Researcher: A tryptophan in a loop is the landmark of this site on a cupin domain-containing protein from Gammaproteobacteria. The binder is a nanobody, numbered sequentially rather than by an antibody scheme.

The target sequence is: MKASIAGVVASLPEIWRSRVLGTVGNANIKVIKMGGEGIPPEVHDDFDELLLVLDGELPLVVEGEQFTLKAGEYYFVPKGAWHSVPARSFGVLLLVDVGQGKPAAP

The starting nanobody is: QLQLVESGGGLVQAGGSLRLSCTASGSADIMGWFRQGPGKEREFVASISGSGRKTYYVDSVKGRFTISRDNAKNTLYLQMNSLKSEDTAVYYCAASTGSWSIGYAHWGKGTRVTVSS

Computed backbone of the complex, before any changes:
């Protein structure tokens, strides 16, 4: 199936609201519009998370270390690692995770 | 829509303690506490993972505040000890339910904490 990420992003209602493009096995492939004040510290105990910048820049703090991802760069946030996004992000982020954030349901 | 209701705020003297509670109307992933002091912007205070096993605190409260949760009751707590006048703020409960948003998408209306010297 062919689709345009630019088209999907144009329809996003707000920054930091992801849209699932599809799934591969248990992994969700999501796209997000970055911006604003970023994201306060969060952690996921049960899954790793891929952050890939498609356009723009993502300042990122992982376990106290700050760096910036630019378009074409990625970072693999391991499970259990605290991470946050400072202000001044912009552009488009691709996100791969499996998490709904709750303990195994059944 | 996830609803969050804080309680436990009040007036306390410096050096005192308070315990805040936040009851959620359903399951949440990451939960946290934020606060907004007089004339200040809202700031992050502490967060706890969905399982309750991992916590994160800003330096100014580390060692004095303890975040915890009881997932059977959908309730988040903040035990605040050794309170200082600088801790005076409206405290907000916040939560994420995960899959469509990053960060804290759900917010309570807040509970006021006043620390007198």
């Amino acid at each position: 199936m062919k689709a345009s990420i630019a088209g999907v992003v144009a329809s996003l209602p707000e920054i930091w609201r992801s849209r699932v493009l599809g799934t591969v096995g248990n992994a969700n492939i999501k796209v997000i519009k970055m911006g604003g004040e970023g994201i306060p510290p969060e952690v996921h105990d049960d899954f790793d998370e891929l952050l890939l910048v498609l356009d723009g820049e993502l300042p990122l703090v992982v376990e106290g270390e700050q760096f910036t991802l630019k378009a074409g760069e990625y970072y693999f946030v391991p499970k259990g690692a605290w991470h946050s996004v400072p202000a001044r992000s912009f552009g488009v982020l691709l996100l791969v995770d499996v998490g709904q954030g709750k303990p195994a349901a059944p | 829509q996830l609803q969050l209701v804080e309680s436990g705020g009040g007036l306390v003297q410096a050096g005192g303690s308070l315990r805040l509670s936040c009851t959620a109307s359903g399951s949440a992933d990451i939960m946290g506490w934020f606060r907004q002091g007089p004339g200040k912007e809202r700031e992050f205070v502490a967060s706890i993972s969905g399982s309750g096993r991992k916590t994160y605190y800003v330096d100014s409260v580390k060692g004095r505040f303890t975040i915890s949760r009881d997932n059977a009751k959908n309730t988040l707590y903040l035990q605040m000890n050794s309170l200082k006048s600088e801790d005076t703020a409206v405290y907000y409960c916040a939560a994420s339910t995960g899959s469509w948003s990053i960060g804290y998408a759900h917010w309570g209306k807040g509970t006021r904490v006043t620390v007198s010297s």

How do the two meet?

Modeller: Every structure and outcome here is computed, and none reflects a measured affinity. That tryptophan, target W82, lies against binder S47 and Y56. The target loop from P40 to D45 meets framework residues and all three of the binder's variable loops, or CDRs. CDR3 also reaches target W16, S18 and nearby strands. Each variant is compared with the incumbent, the best design so far.

Researcher: What does G98→S do in the binder's CDR3?

Modeller: Predicted affinity is about the same, so the starting design remains the incumbent. Glycine only grazes target Q100, and serine finds no lasting partner for its hydroxyl.

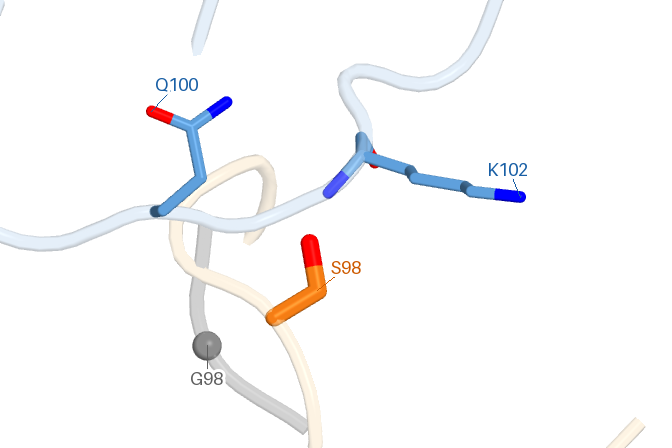
Binder G98→S with target Q100 and K102, showing the old side chain in gray, the new one in orange and target residues in blue. These views use one predicted model apiece and draw its polar contacts as dashes; the text follows the consensus of the predictions, so the two can differ.

Researcher: And a longer polar side chain, G98→Q?

Modeller: This variant is predicted to bind about as well, and glycine stays. Glutamine merely brushes target D46 and Q100, while binder I102 loses its contact with target W16.

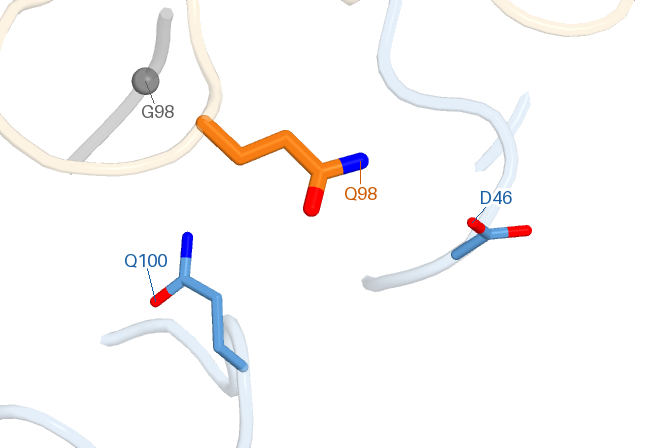
Binder G98→Q with target D46 and Q100.

Researcher: What about S101→R, further along CDR3?

Modeller: Predicted affinity increases, making this the incumbent. Serine only skims target S18, whereas arginine forms a salt bridge with target E14. Reaching that acidic loop residue with a long, positive side chain probably outweighs the lost contact between binder I102 and target L95.

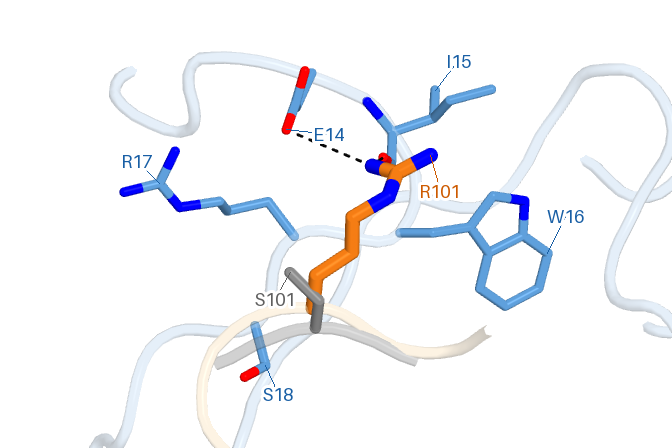
Binder S101→R with target E14, W16, R17 and S18.

Researcher: How does I30→N fare in CDR1?

Modeller: It is a better predicted binder, and N30 is carried forward alongside R101. Isoleucine rests against target E42, V43 and W82. Asparagine keeps the E42 contact and hydrogen-bonds to the backbone of V43. Its amide may suit this partly polar stretch better than a hydrocarbon does.

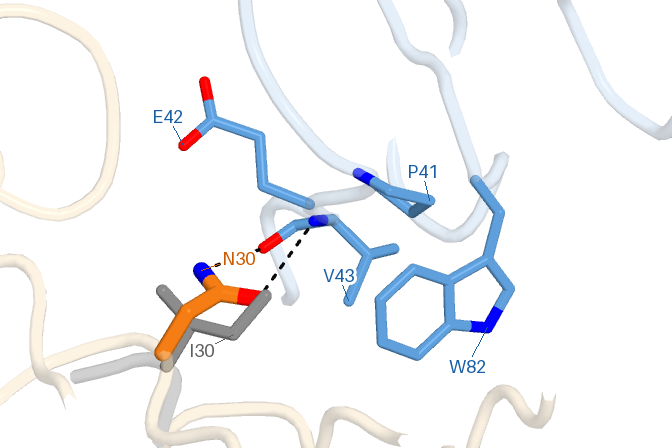
Binder I30→N with target P41, E42, V43 and W82.

Researcher: What happens with S47→V, at the base of CDR2?

Modeller: Predicted affinity hardly moves, so serine stays. Valine touches target P41 as well as the existing partner, W82. Meanwhile, binder F44 loses contact with target P40, and binder G50 loses its backbone hydrogen bond to target D45. The gain and losses may cancel.

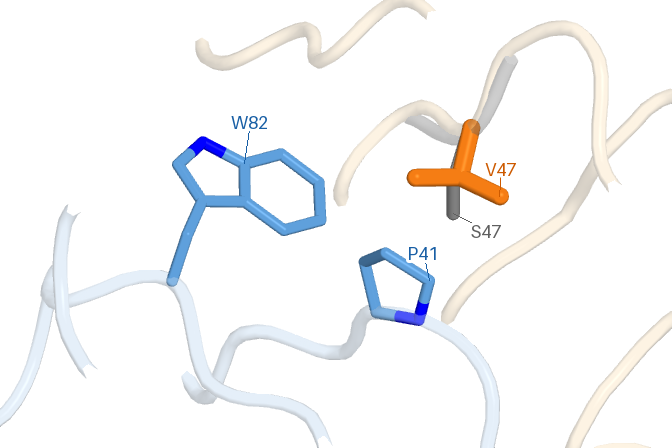
Binder S47→V with target P41 and W82.

Researcher: And Y56→L, at the other end of CDR2?

Modeller: The variant is a comparable predicted binder and is not kept. Leucine lies against target P41 and W82 as tyrosine does, although binder F44 loses target P40. An aromatic ring seems dispensable if another side chain covers both residues.

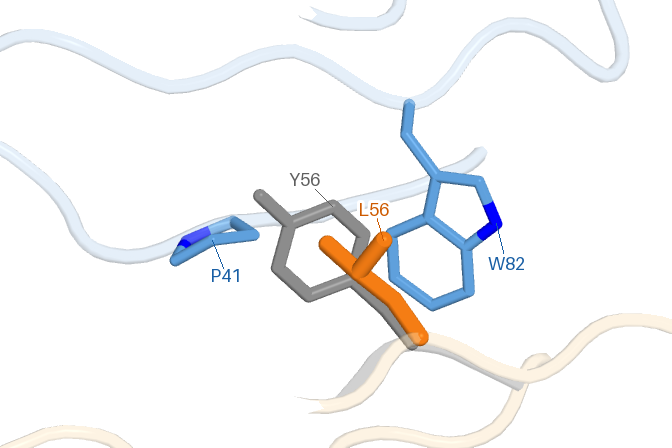
Binder Y56→L with target P41 and W82.

Researcher: Back in CDR1, what does N30→T do?

Modeller: It is predicted to bind worse, so N30 remains. Like asparagine, threonine touches target E42 and bonds to the V43 backbone, so the local contacts do not explain the drop. Elsewhere, binder D29 gains a hydrogen bond to target H44, while binder T55 loses its backbone bond to target W82.

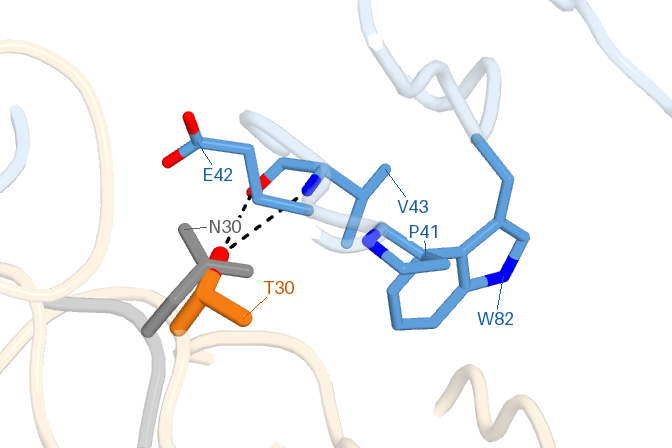
Binder N30→T with target P41, E42, V43 and W82.

Researcher: How does the binder respond to S47→F?

Modeller: Predicted affinity decreases sharply, and the edit is dropped. Serine sits against target W82, but with phenylalanine the complex cannot be placed reliably, leaving no new contacts to interpret. Since valine is tolerated, a plausible inference is that the ring is too large for the space.

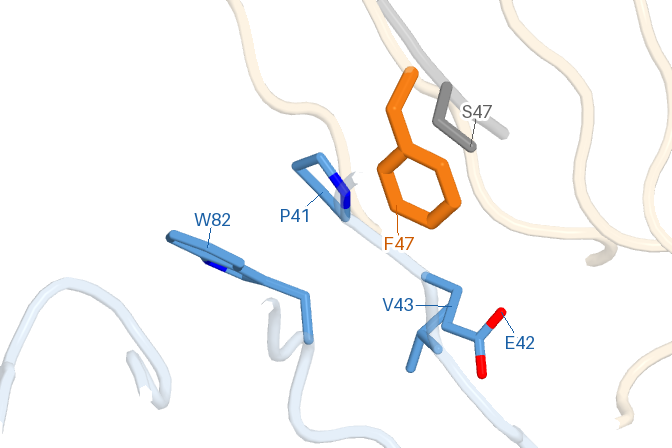
Binder S47→F with target P41, E42, V43 and W82.

Researcher: What about giving the binder a negative charge with Y56→D?

Modeller: That makes a far poorer predicted binder, and tyrosine stays. Aspartate still touches target W82 but gives up P41. Binder F44 also loses target P40, but that happens with the tolerated leucine too. The likelier cause is a short, charged group covering these rings poorly, at a place where it may have to shed water.

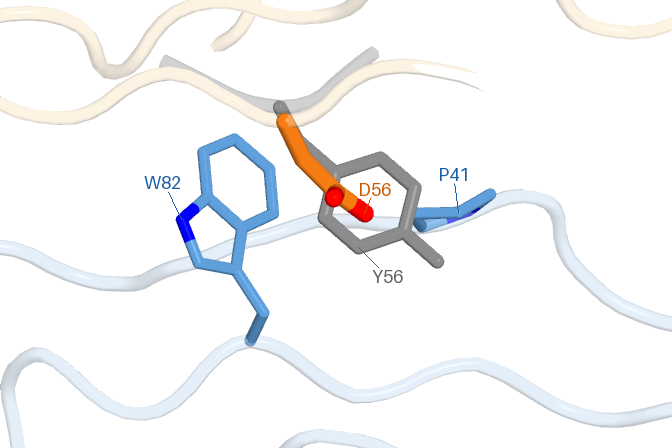
Binder Y56→D with target P41 and W82.

Researcher: And a positive charge in CDR1, N30→R?

Modeller: The variant is predicted to bind much worse, so the incumbent stands. Arginine keeps touching target E42 and even forms a salt bridge with it. However, the bond to the target's V43 backbone disappears, as does binder F44's contact with target P40. The charge pair apparently cannot replace the fit of the compact amide.

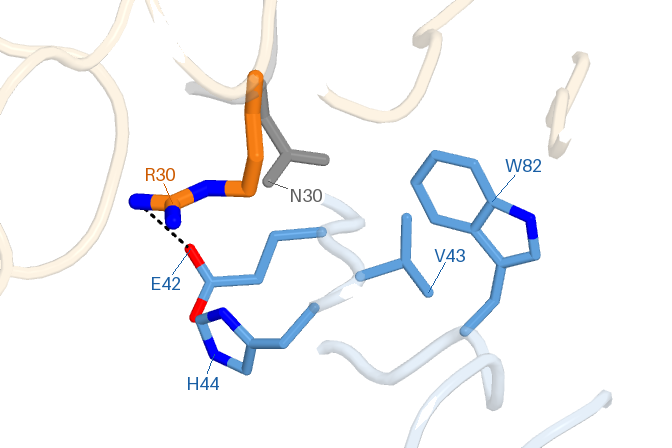
Binder N30→R with target E42, V43, H44 and W82.

Researcher: What does G98→S do now that the binder carries N30 and R101?

Modeller: Predicted affinity is again essentially unchanged, and glycine is retained. Its faint contacts with target K30 and Q100 give way to a serine with no stable partner. Binder W100 also loses a backbone hydrogen bond to target S18, with no evident cost.

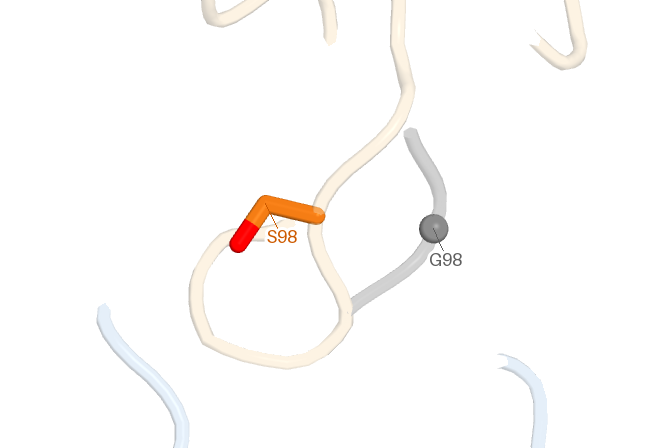
Binder G98→S, with the old binder laid onto the new pose and no target residue close enough to draw.

Researcher: How does I102→N fare in the same loop?

Modeller: It is a poorer predicted binder and is set aside. Isoleucine nestles among target W16, I32 and I39. Asparagine preserves the backbone pairing with W16, but its side chain meets only I32. Binder F44 and W100 also lose contact with target P40 and R17, respectively. A polar amide is probably a poor match for this hydrophobic patch.

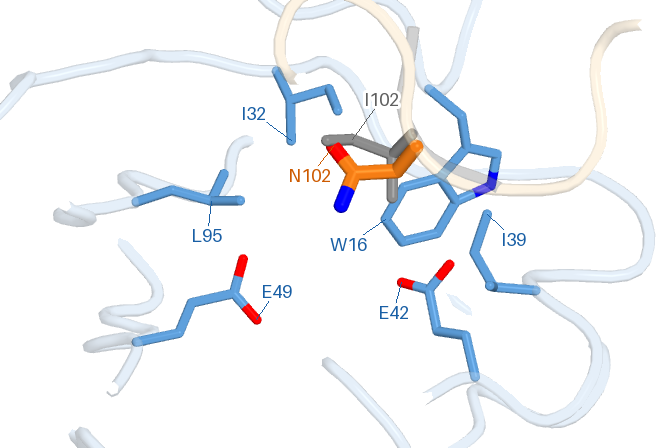
Binder I102→N with target W16, I32, I39 and L95.

Researcher: What follows from R53→G in CDR2?

Modeller: There is no appreciable change in predicted affinity, so arginine stays. Neither residue engages the target consistently, which may be why losing a whole side chain matters so little. Binder N30 picks up a contact with target V43.

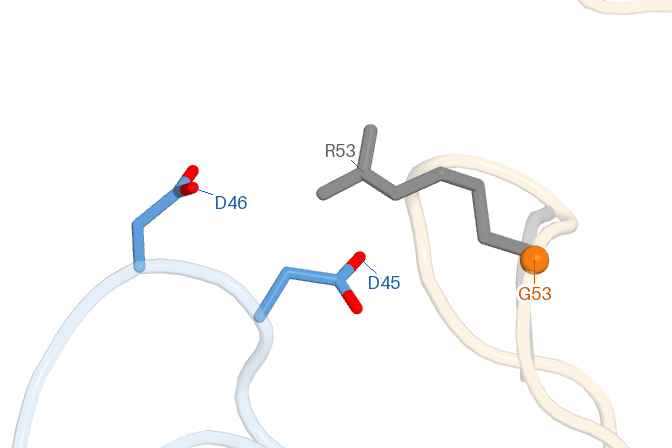
Binder R53→G with target D45 and D46.

Researcher: What about two binder edits together, S47→A + K54→S?

Modeller: The pair is predicted to bind better, and both edits join the incumbent. Alanine keeps serine's contact with target W82. At binder position 54, lysine lies along target V43, G80 and W82, whereas serine both touches W82 and hydrogen-bonds to it.

Elsewhere, binder N30 gains contact with target V43, and binder R101 comes near the similarly charged target R17. Binder F44 loses target P40, and binder T55 loses its backbone bond to W82. Small side chains may fit around the tryptophan more comfortably, but neither edit can be credited alone.

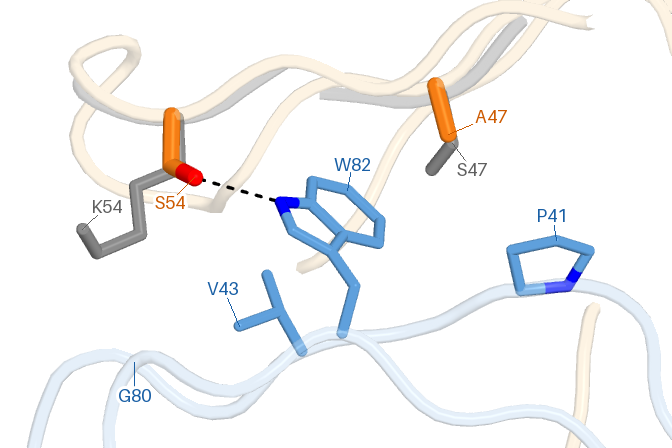
Binder S47→A + K54→S with target P41, V43, G80 and W82.

Researcher: On that binder, what does Y56→H do?

Modeller: It is predicted to bind about equally well, leaving tyrosine in place. Histidine's ring meets both target P41 and W82, consistent with the idea that covering both is what counts. Binder R101 is no longer close to target R17, without a clear benefit.

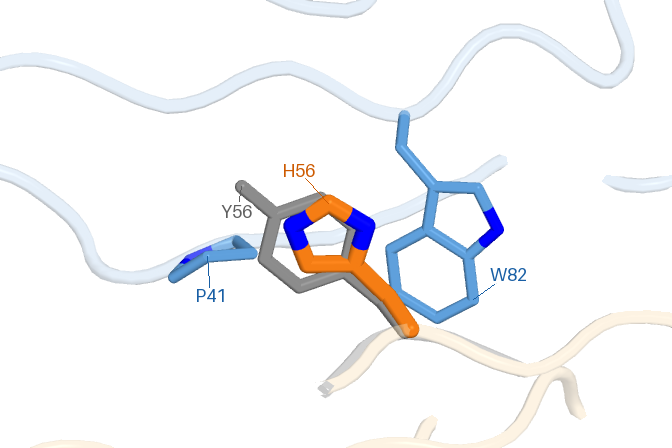
Binder Y56→H with target P41 and W82.

Researcher: And Y104→V in CDR3?

Modeller: Predicted affinity decreases greatly, and the incumbent holds. Tyrosine leans on target P40 and hydrogen-bonds to the P41 backbone. Valine makes no lasting contact, and the binder shifts. Binder W100 takes over those interactions but gives up its backbone bonds to target S18. Binder S99 gains a hydrogen bond to target E42, while binder R101 loses its salt bridge to target E14. The tyrosine's ring and hydroxyl therefore seem to help position the whole loop.

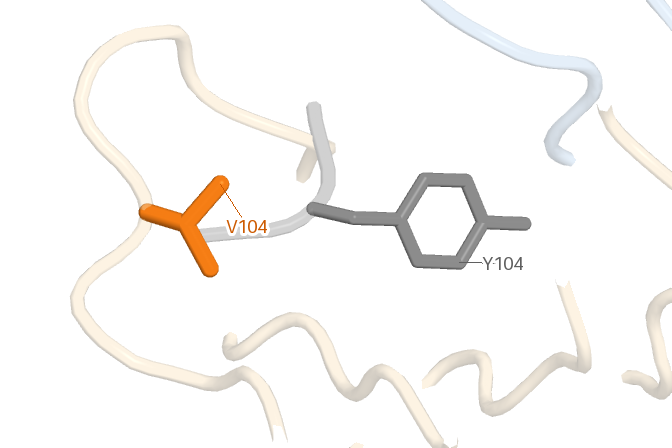
Binder Y104→V, with the old binder laid onto the new pose and no target residue close enough to draw.

Researcher: What is the effect of D29→E in CDR1?

Modeller: Predicted affinity stays roughly level, so aspartate remains. It sits near target D45, another negative charge, while the longer glutamate hydrogen-bonds to target H44 instead. That exchange looks favorable, and the contacts do not explain why it brings no gain.

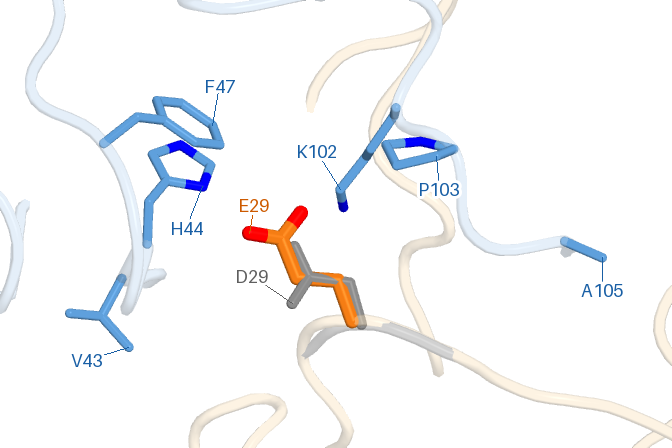
Binder D29→E with target V43, H44, F47 and K102.

Researcher: How about a hydrophobic side chain in CDR3, G98→L?

Modeller: The result is a similar predicted binder, and the edit is not carried forward. Glycine has no persistent contact in the incumbent, while leucine reaches target F47. As with serine and glutamine, a side chain here seems to add little.

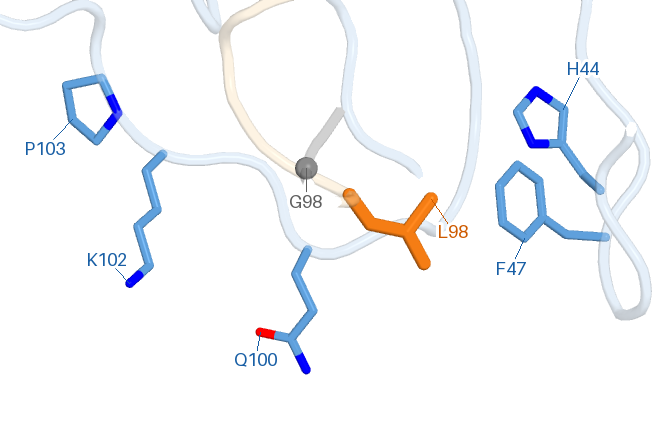
Binder G98→L with target H44, F47 and Q100.

Researcher: And G103→N, at the other glycine in that loop?

Modeller: This variant is predicted to bind worse, so glycine stays. Where glycine only grazes target I39 and E42, asparagine presses against both and hydrogen-bonds to E42. Binder R101 also moves away from target R17. Yet neighboring binder I102 loses target I39, suggesting that the added side chain disturbs a more valuable hydrophobic fit.

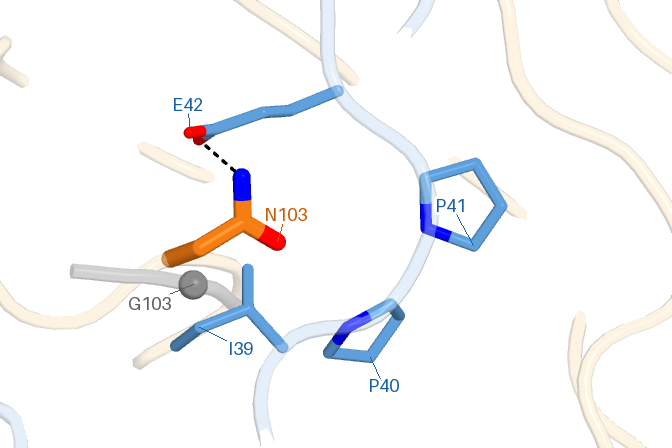
Binder G103→N with target I39, P40, P41 and E42.

Researcher: Which design ranks highest overall?

Modeller: The one carrying I30→N + S47→A + K54→S + S101→R. It is a far better predicted binder than the start, and its interface is modelled with confidence.

Its sequence is: QLQLVESGGGLVQAGGSLRLSCTASGSADNMGWFRQGPGKEREFVAAISGSGRSTYYVDSVKGRFTISRDNAKNTLYLQMNSLKSEDTAVYYCAASTGSWRIGYAHWGKGTRVTVSS

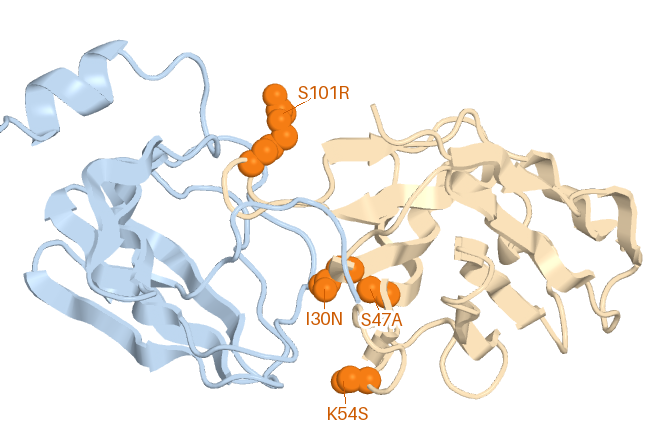
The whole final complex, with the target in pale blue, the binder in pale orange and side chains that differ from the start as orange spheres.

Researcher: What does this target want from a binder?

Modeller: In CDR3, the predictions favor arginine at 101 to pair with target E14, and a hydrophobic isoleucine at 102 against target W16, I32 and I39. They favor glycine at 103 and tyrosine at 104, the latter meeting target P40 and the P41 backbone. In CDR1, asparagine at 30 is preferred beside target E42 and V43, even over threonine with its similar contacts.

Around target W82, they favor small residues at binder 47 and 54, alanine and serine as a pair. Binder 56 should span target P41 and W82, as tyrosine, leucine and histidine all do. The modelled interface also uses binder F34 and F44 against the target's P40 and P41, binder S49 to S51 against target D45, and binder S99 and W100 against target S18, though no edit probes those positions directly.

The edits at binder 29, 53 and 98 make little difference. The predictions disfavor asparagine at 102 or 103 and, most strongly, a bulky ring at 47, aspartate at 56, arginine at 30 and valine at 104. On this surface, a new hydrogen bond or salt bridge seems worthwhile only when the surrounding fit is largely preserved.